Mutations in a nanobody modelled against a Bacillaceae thioredoxin family protein

The target was a thioredoxin family protein from Bacillaceae, possibly a single domain of a longer chain. The site comprised a short helix, a hydrophobic loop and a nearby stretch of strand and loop rich in charged residues.

Target sequence: MEPLLVHSLDELETFLASHETKAIYISQENCSVCHALWPQVHPLFEQASIPLAKVDATQVKEIAGKFLVFTVPTIIVLKGDREEIRESRFIQVAKLAEDLRRLSK

Starting nanobody (VHH) sequence: QVQLVETGGGLVQPGGSLKLSCAASGSGFSEYNMGWYRQAPGKQRELVATMYRNGESGSEDSVKGRFTISRDNAKNTVYLQMNSLKPEDTAVYYCNAKRGTTDLNTYWGQGTQVTVSS

Co-folded model of the target and the binder:
Amino acid sequence: MEPLLVHSLDELETFLASHETKAIYISQENCSVCHALWPQVHPLFEQASIPLAKVDATQVKEIAGKFLVFTVPTIIVLKGDREEIRESRFIQVAKLAEDLRRLSK
Amino acid sequence: QVQLVETGGGLVQPGGSLKLSCAASGSGFSEYNMGWYRQAPGKQRELVATMYRNGESGSEDSVKGRFTISRDNAKNTVYLQMNSLKPEDTAVYYCNAKRGTTDLNTYWGQGTQVTVSS
Repeated sequence: MEPLLVHSLDELETFLASHETKAIYISQENCSVCHALWPQVHPLFEQASIPLAKVDATQVKEIAGKFLVFTVPTIIVLKGDREEIRESRFIQVAKLAEDLRRLSK
Repeated sequence: QVQLVETGGGLVQPGGSLKLSCAASGSGFSEYNMGWYRQAPGKQRELVATMYRNGESGSEDSVKGRFTISRDNAKNTVYLQMNSLKPEDTAVYYCNAKRGTTDLNTYWGQGTQVTVSS
């Protein structure tokens, strides 16, 4: 499934309300680590059939307070309104893949 | 369903130290990201530091190197060690517990006053 590109808080809230299990990838335009990591992360969520939204923290300024975010990249996986997985900055793709497998059980 | 009580605030001279405590009661403490916010007079409440449920932490740039957040799971308590305090650190400090994105999963303490003044 294709990731949703989120440009506003309203789009983010609609995305979050539309899915029971879902993920957000918090990035910034001038974050080269974020852009390099994206193609490694995206396939994991496709394989797990977990909807993924990509959020630009400079466009959705409310994200820091809403999700307690100090750094990018940050990945948050939610089940309902509950945060189940959080990885940030130096994200270990193999660990994330394992965490996603445990979550789907 | 979580109650939070902050302690440890007070009056301190510039350069001094304080250690704030946030004791949590209720169930599911380990499922929450714990945060410290502060609100100075006439300013908006701002996020200062977070101890995430996964054991990682973060803090705003202005307090990095001076403030350290830590957690004691046996006591369901989060601490904020504040060193090298400056007058601009004067604020009411609030503890916060957050598991999700709605108010139903977010809890606040009552706050503790920190005053840094000669």

Residues were numbered sequentially along each chain, without an antibody numbering scheme. All structures were computed, and every outcome was inferred from them rather than measured. Each variant was built on, and compared with, the best design so far, called the working design.

The first mutation, R53K, replaced a CDR2 arginine that hydrogen-bonded to the backbone of target Glu83 and Glu84. It was predicted to improve binding and was carried forward. Lys53 kept the positive charge but bonded only to the Glu83 backbone, so the contacts did not explain the gain.

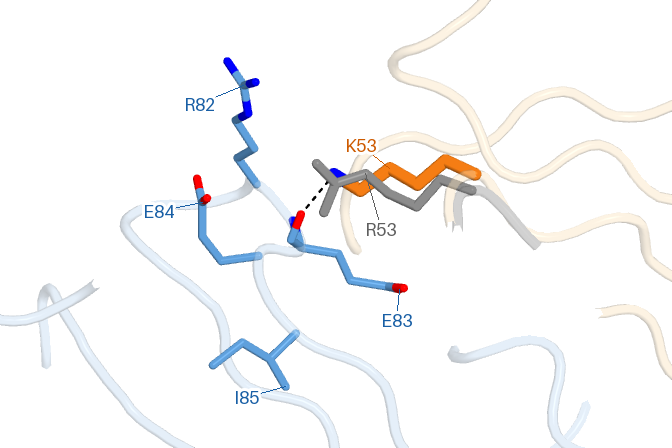
R53K near target Arg82, Glu83, Glu84 and Ile85, with the old side chain in gray, the new one in orange and target residues in blue. Each close-up shows one of several predicted models, with close polar atoms joined by dashes; the text follows the consensus of the predictions, so the two can differ.

G100K added a long cationic side chain in CDR3, where Gly100 had only grazed target Lys66 and Asp81. This variant was far inferior by the score and was discarded. It could not be placed reliably on the target, suggesting that the loop needed the small size or backbone freedom of glycine.

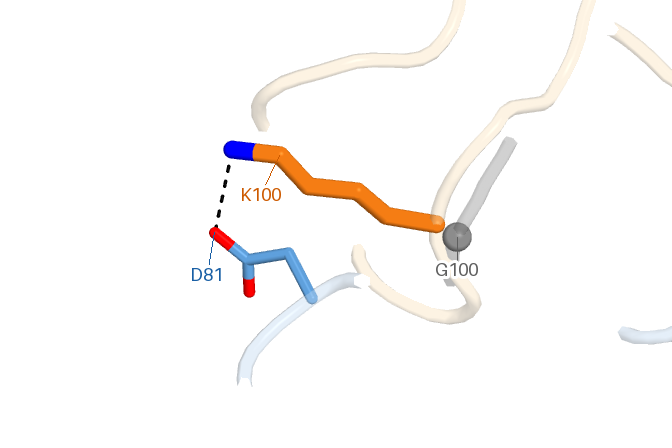
G100K shown with target Asp81.

In CDR3, N105Y replaced an asparagine that hydrogen-bonded to target Asp81. The mutation was predicted to be neutral and was not kept. Tyr105 made only marginal contact with Asp81, so the original bond appeared dispensable, perhaps because binder Thr101 and Thr102 also engaged that aspartate.

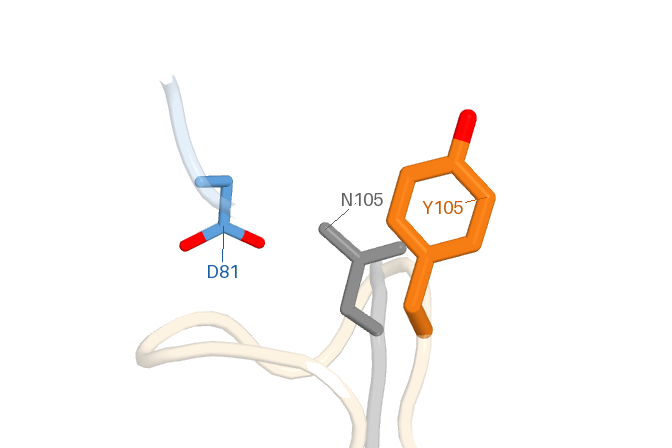
N105Y shown with target Asp81.

G100R put arginine in place of the glycine lying lightly against target Lys66 and Asp81. It was predicted to impair binding severely and was rejected. No dependable pose emerged, and any attraction to the nearby acidic residues was probably outweighed by crowding or loop strain.

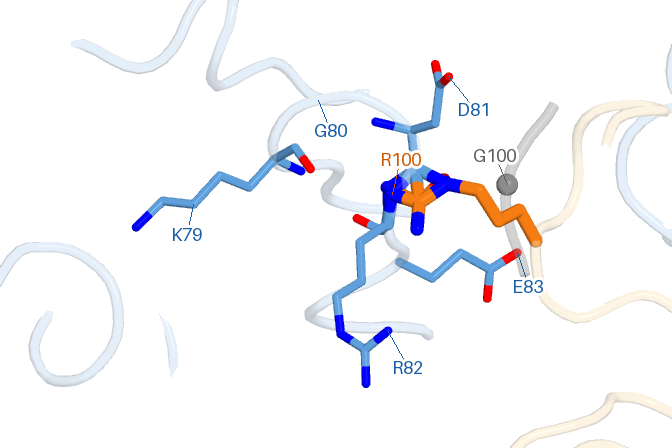
G100R alongside target residues Lys79 to Glu83.

K98W exchanged the CDR3 lysine resting against target Leu68 for tryptophan. The variant proved much inferior by the score and was dropped. Its position on the target was uncertain. Although tryptophan can pair well with leucine, its rigid rings may not have fitted a space occupied by a slender, flexible chain.

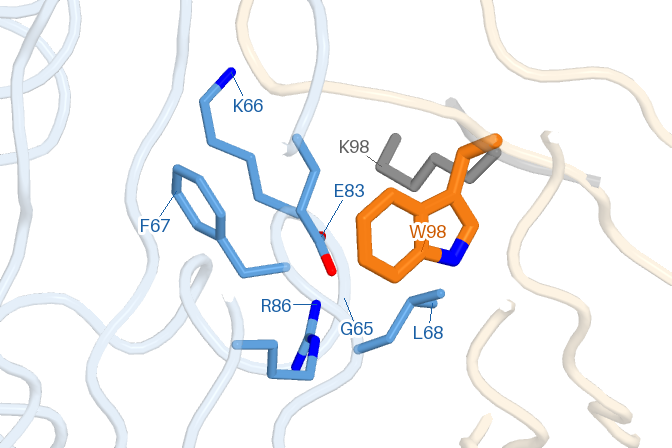
K98W overlaid on the working design's pose, with target Gly65 to Leu68, Glu83 and Arg86.

S59V made a CDR2 position more hydrophobic where serine had brushed target Phe70. The mutation was predicted to be deleterious and was set aside. The model gave no trustworthy arrangement of the complex, leaving the cause unclear, although loss of the hydroxyl was one possibility.

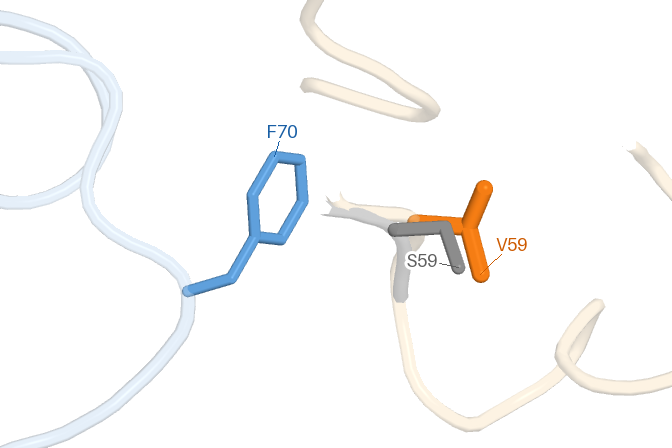
S59V shown with target Phe70.

Y52D introduced a small acidic residue in CDR2, where tyrosine had packed against target Leu68 and Arg86 and hydrogen-bonded to the Leu68 backbone. This was predicted to improve binding greatly, and the variant became the working design. Asp52 lay against Arg86 and no longer reached Leu68. Binder Asn33 gained a hydrogen bond to Arg86, Leu47 exchanged its contact with target Leu68 for one with Ala64, and Glu56 settled against target Ser88. Meanwhile, binder Lys53 lost its bond to the Glu83 backbone, and Thr101 lost a backbone bond to Asp81. Removing the ring probably let the nanobody reseat, and the negative charge may have suited Arg86, although no salt bridge was seen.

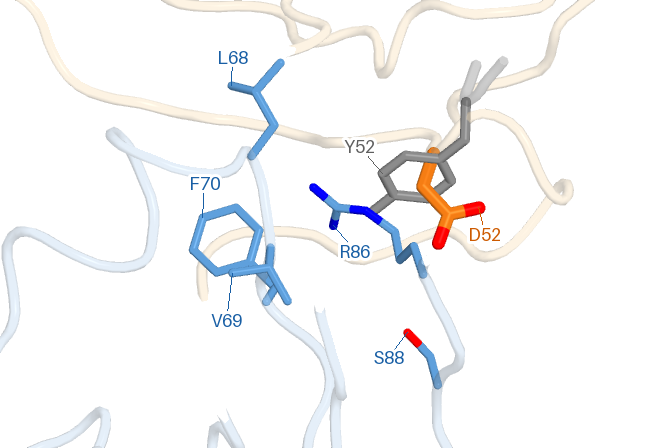
Y52D among target Leu68, Val69, Phe70, Arg86 and Ser88.

In CDR1, N33L replaced an asparagine that contacted target Leu68 and Arg86 and hydrogen-bonded to Glu83 and Arg86. A large impairment of binding was predicted, and Asn33 was retained. The variant lacked a well-defined pose. Leucine is similar in size but has no side-chain donor or acceptor, so it probably left these charged target residues without a polar partner.

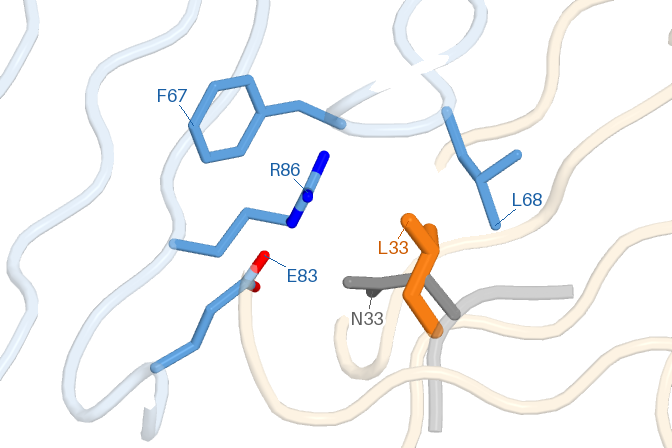
N33L with target Phe67, Leu68, Glu83 and Arg86.

G100Q placed an uncharged amide at the CDR3 glycine, which now skimmed target Lys66, Asp81, Arg82 and Glu83. The variant was inferior by the score and was not adopted. Gln100 packed against Asp81, but binder Asn33 lost its bond to Arg86, framework Tyr37 lost a bond to the backbone of target Gly65, and binder Arg99 no longer packed against Arg82. Binder Lys53 also approached the like-charged Arg86. The added side chain thus appeared to disturb the wider interface even without a charge.

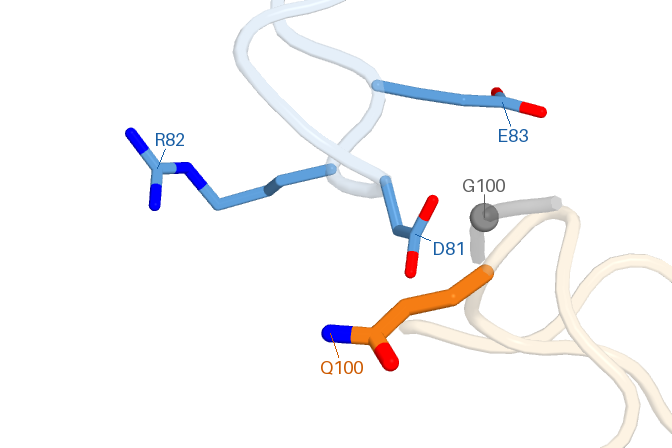
Position 100 in G100Q, with target Asp81, Arg82 and Glu83.

S59T added a methyl group to the serine at the edge of target Phe70. Predicted binding was essentially unchanged, and serine stayed. Thr59 touched Phe70 just as lightly, while binder Leu47 regained contact with Leu68. Since threonine resembles valine in shape, its tolerance hinted that polarity mattered more here than branching, though the two were tested in different working designs.

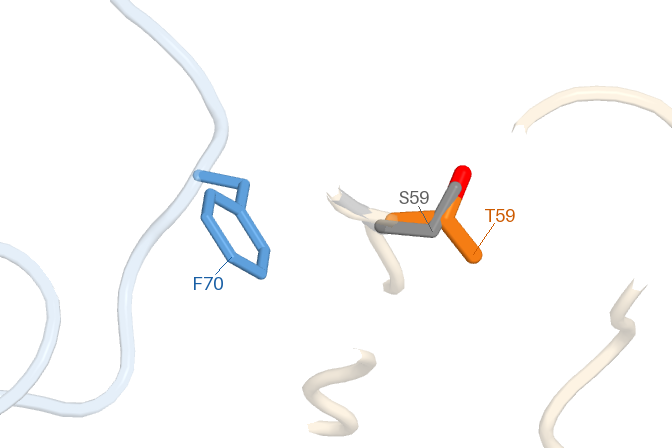
S59T beside target Phe70.

K98Q and N105S were introduced together in CDR3. Lys98 had lain against target Leu68 and hydrogen-bonded to the backbone of Gly65 and Lys66, while Asn105 had bonded to the side chain and backbone of Asp81. The pair was predicted to be strongly deleterious and was discarded. No reliable complex was obtained, and the two effects could not be separated. Loss of lysine was a plausible cause, since its long chain and terminal amine suit both leucine and backbone carbonyls, and tryptophan had also fared poorly there.

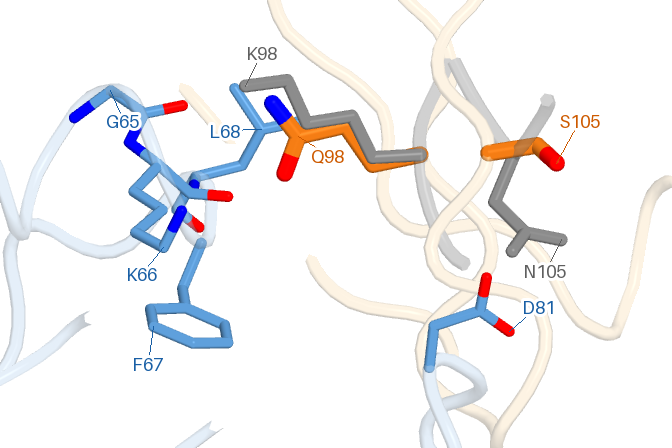
K98Q and N105S overlaid on the working design's pose, with target Gly65 to Leu68 and Asp81.

Another variant combined K53G in CDR2 with R99H in CDR3. Lys53 had made only glancing contact with target Glu83 to Arg86. Arg99 had packed against target Arg82, despite their like charges, and shared a backbone hydrogen bond with Glu83. By the score the combination was far inferior, and neither mutation was kept. Gly53 had no consistent contact, and His99 only grazed Arg82 and Glu83. Binder Leu47 regained Leu68, but the salt bridge from binder Glu31 to Arg82 and the Tyr37 bond to Gly65 disappeared. Weaker backbone pairing at position 99 may have been responsible, although greater CDR2 flexibility could have contributed.

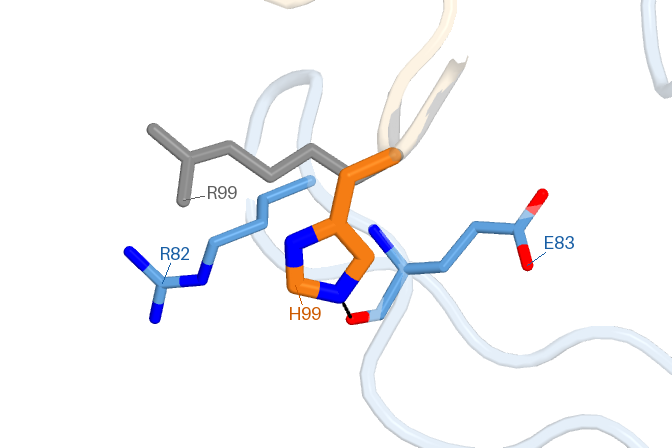
R99H with target Arg82 and Glu83.

G100E introduced a negative charge at the glycine bordering target Lys66 and Asp81 to Glu83. It was predicted to weaken binding sharply and was rejected. The model did not settle on a credible pose. Repulsion from Asp81 and Glu83 was possible, but with positive, neutral and negative replacements all unfavorable, limited room or a need for glycine's backbone geometry was the simpler explanation.

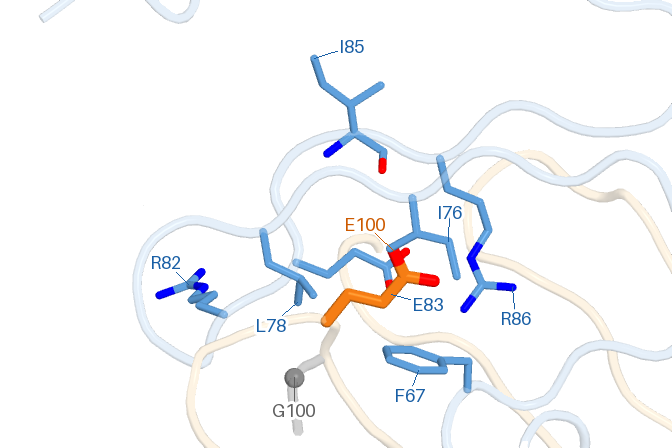
G100E overlaid on the working design's pose, with target residues including Phe67, Leu78, Arg82 and Glu83.

E56Q neutralized a CDR2 glutamate that lay against target Ser88 and formed a salt bridge with Arg89. This mutation was predicted to be neutral, so Glu56 remained. Gln56 hydrogen-bonded to target Thr71 and packed against Thr71, Ser88 and Arg89. Elsewhere, binder Leu47 regained Leu68 and Thr102 lost its bond to Asp81. The new contacts may have offset the lost salt bridge.

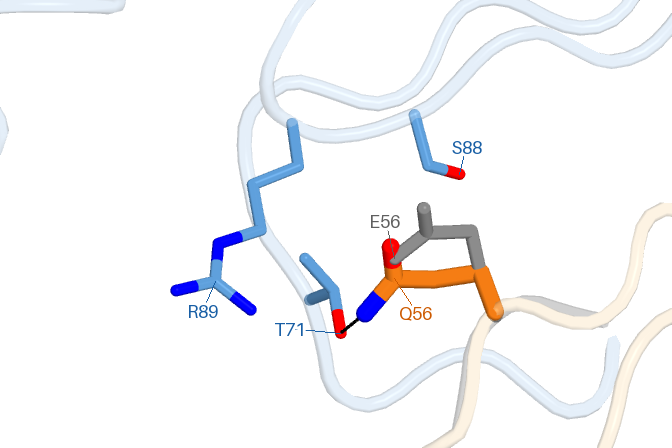
E56Q with target Thr71, Ser88 and Arg89.

N33R lengthened and charged the CDR1 residue that touched target Leu68 and bridged Glu83 and Arg86. The variant was markedly inferior by the score and was dropped. Its placement on the target was unresolved. Arginine could in principle pair with Glu83, but it probably crowded the site and repelled Arg86. Together with N33L, this pointed to a need for a compact residue able to both donate and accept hydrogen bonds.

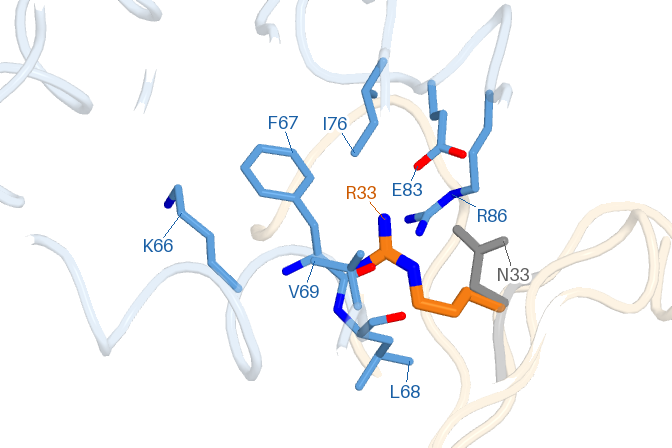
N33R overlaid on the working design's pose, with target residues including Leu68, Glu83 and Arg86.

L104R and N105Y changed adjacent CDR3 positions. Leu104 had no persistent contact with the target, whereas Asn105 hydrogen-bonded to the side chain and backbone of target Asp81. The pair was predicted to be beneficial and was carried forward. Arg104 formed a salt bridge with Asp81 and Tyr105 packed against Asp81 and Arg82, while binder Glu31 lost its salt bridge to Arg82. The earlier neutral result for N105Y suggested a role for the new charge pair, but that result preceded Y52D and L104R was never tested alone, so the gain could be assigned only to the combination.

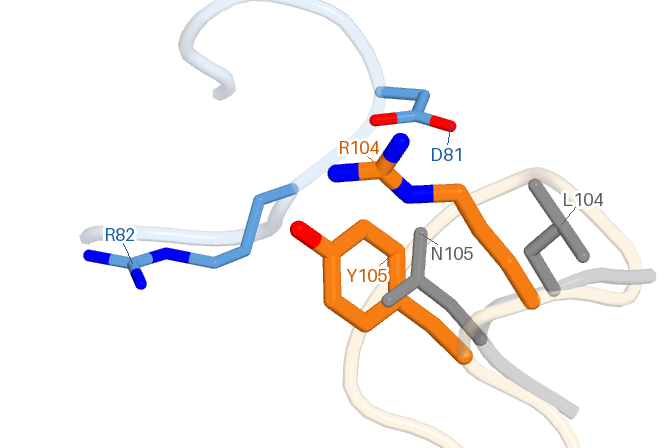
L104R and N105Y with target Asp81 and Arg82.

The best design overall carried R53K, Y52D, L104R and N105Y. It was far superior to the starting nanobody by the score, and its interface was predicted with confidence.

Final sequence: QVQLVETGGGLVQPGGSLKLSCAASGSGFSEYNMGWYRQAPGKQRELVATMDKNGESGSEDSVKGRFTISRDNAKNTVYLQMNSLKPEDTAVYYCNAKRGTTDRYTYWGQGTQVTVSS

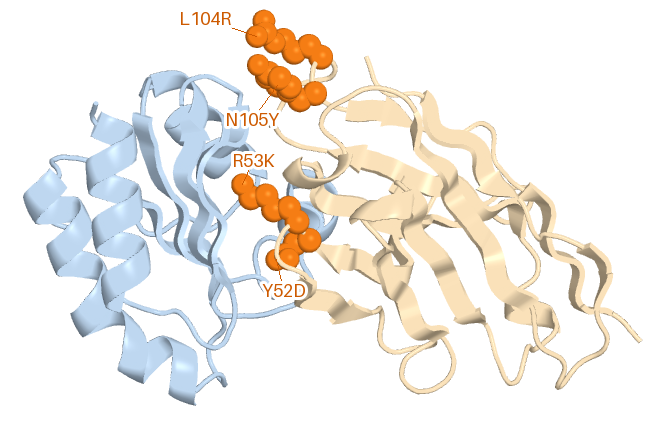
The final complex, with the target in pale blue, the binder in pale orange and side chains that differ from the start as orange spheres.

The predictions favored a binder that covered the target's hydrophobic loop and supplied polar partners to the charged stretch beside it. Target Leu68 and Phe70 were covered by binder Leu47 and Thr50, with Tyr37 and Lys98 also contacting Leu68 and bonding to the Gly65 backbone. Around target Glu83 and Arg86, the models preferred a compact amide at binder position 33 and a small acidic residue at 52, with Asn54 bonding to the Arg86 backbone. In CDR3, they favored a long, flexible cation at 98, glycine at 100, and Arg99 paired with the Glu83 backbone, although Arg99 was never changed alone. Target Asp81 was met by the hydrogen-bonding Thr101 and Thr102 and by a cation at 104 paired with an aromatic residue at 105. Lysine was preferred to arginine at 53, while 56 accepted glutamate or glutamine and 59 accepted serine or threonine. The predictions argued against long side chains at 100, bulky aromatics at 52 or 98, leucine or arginine at 33, and valine at 59.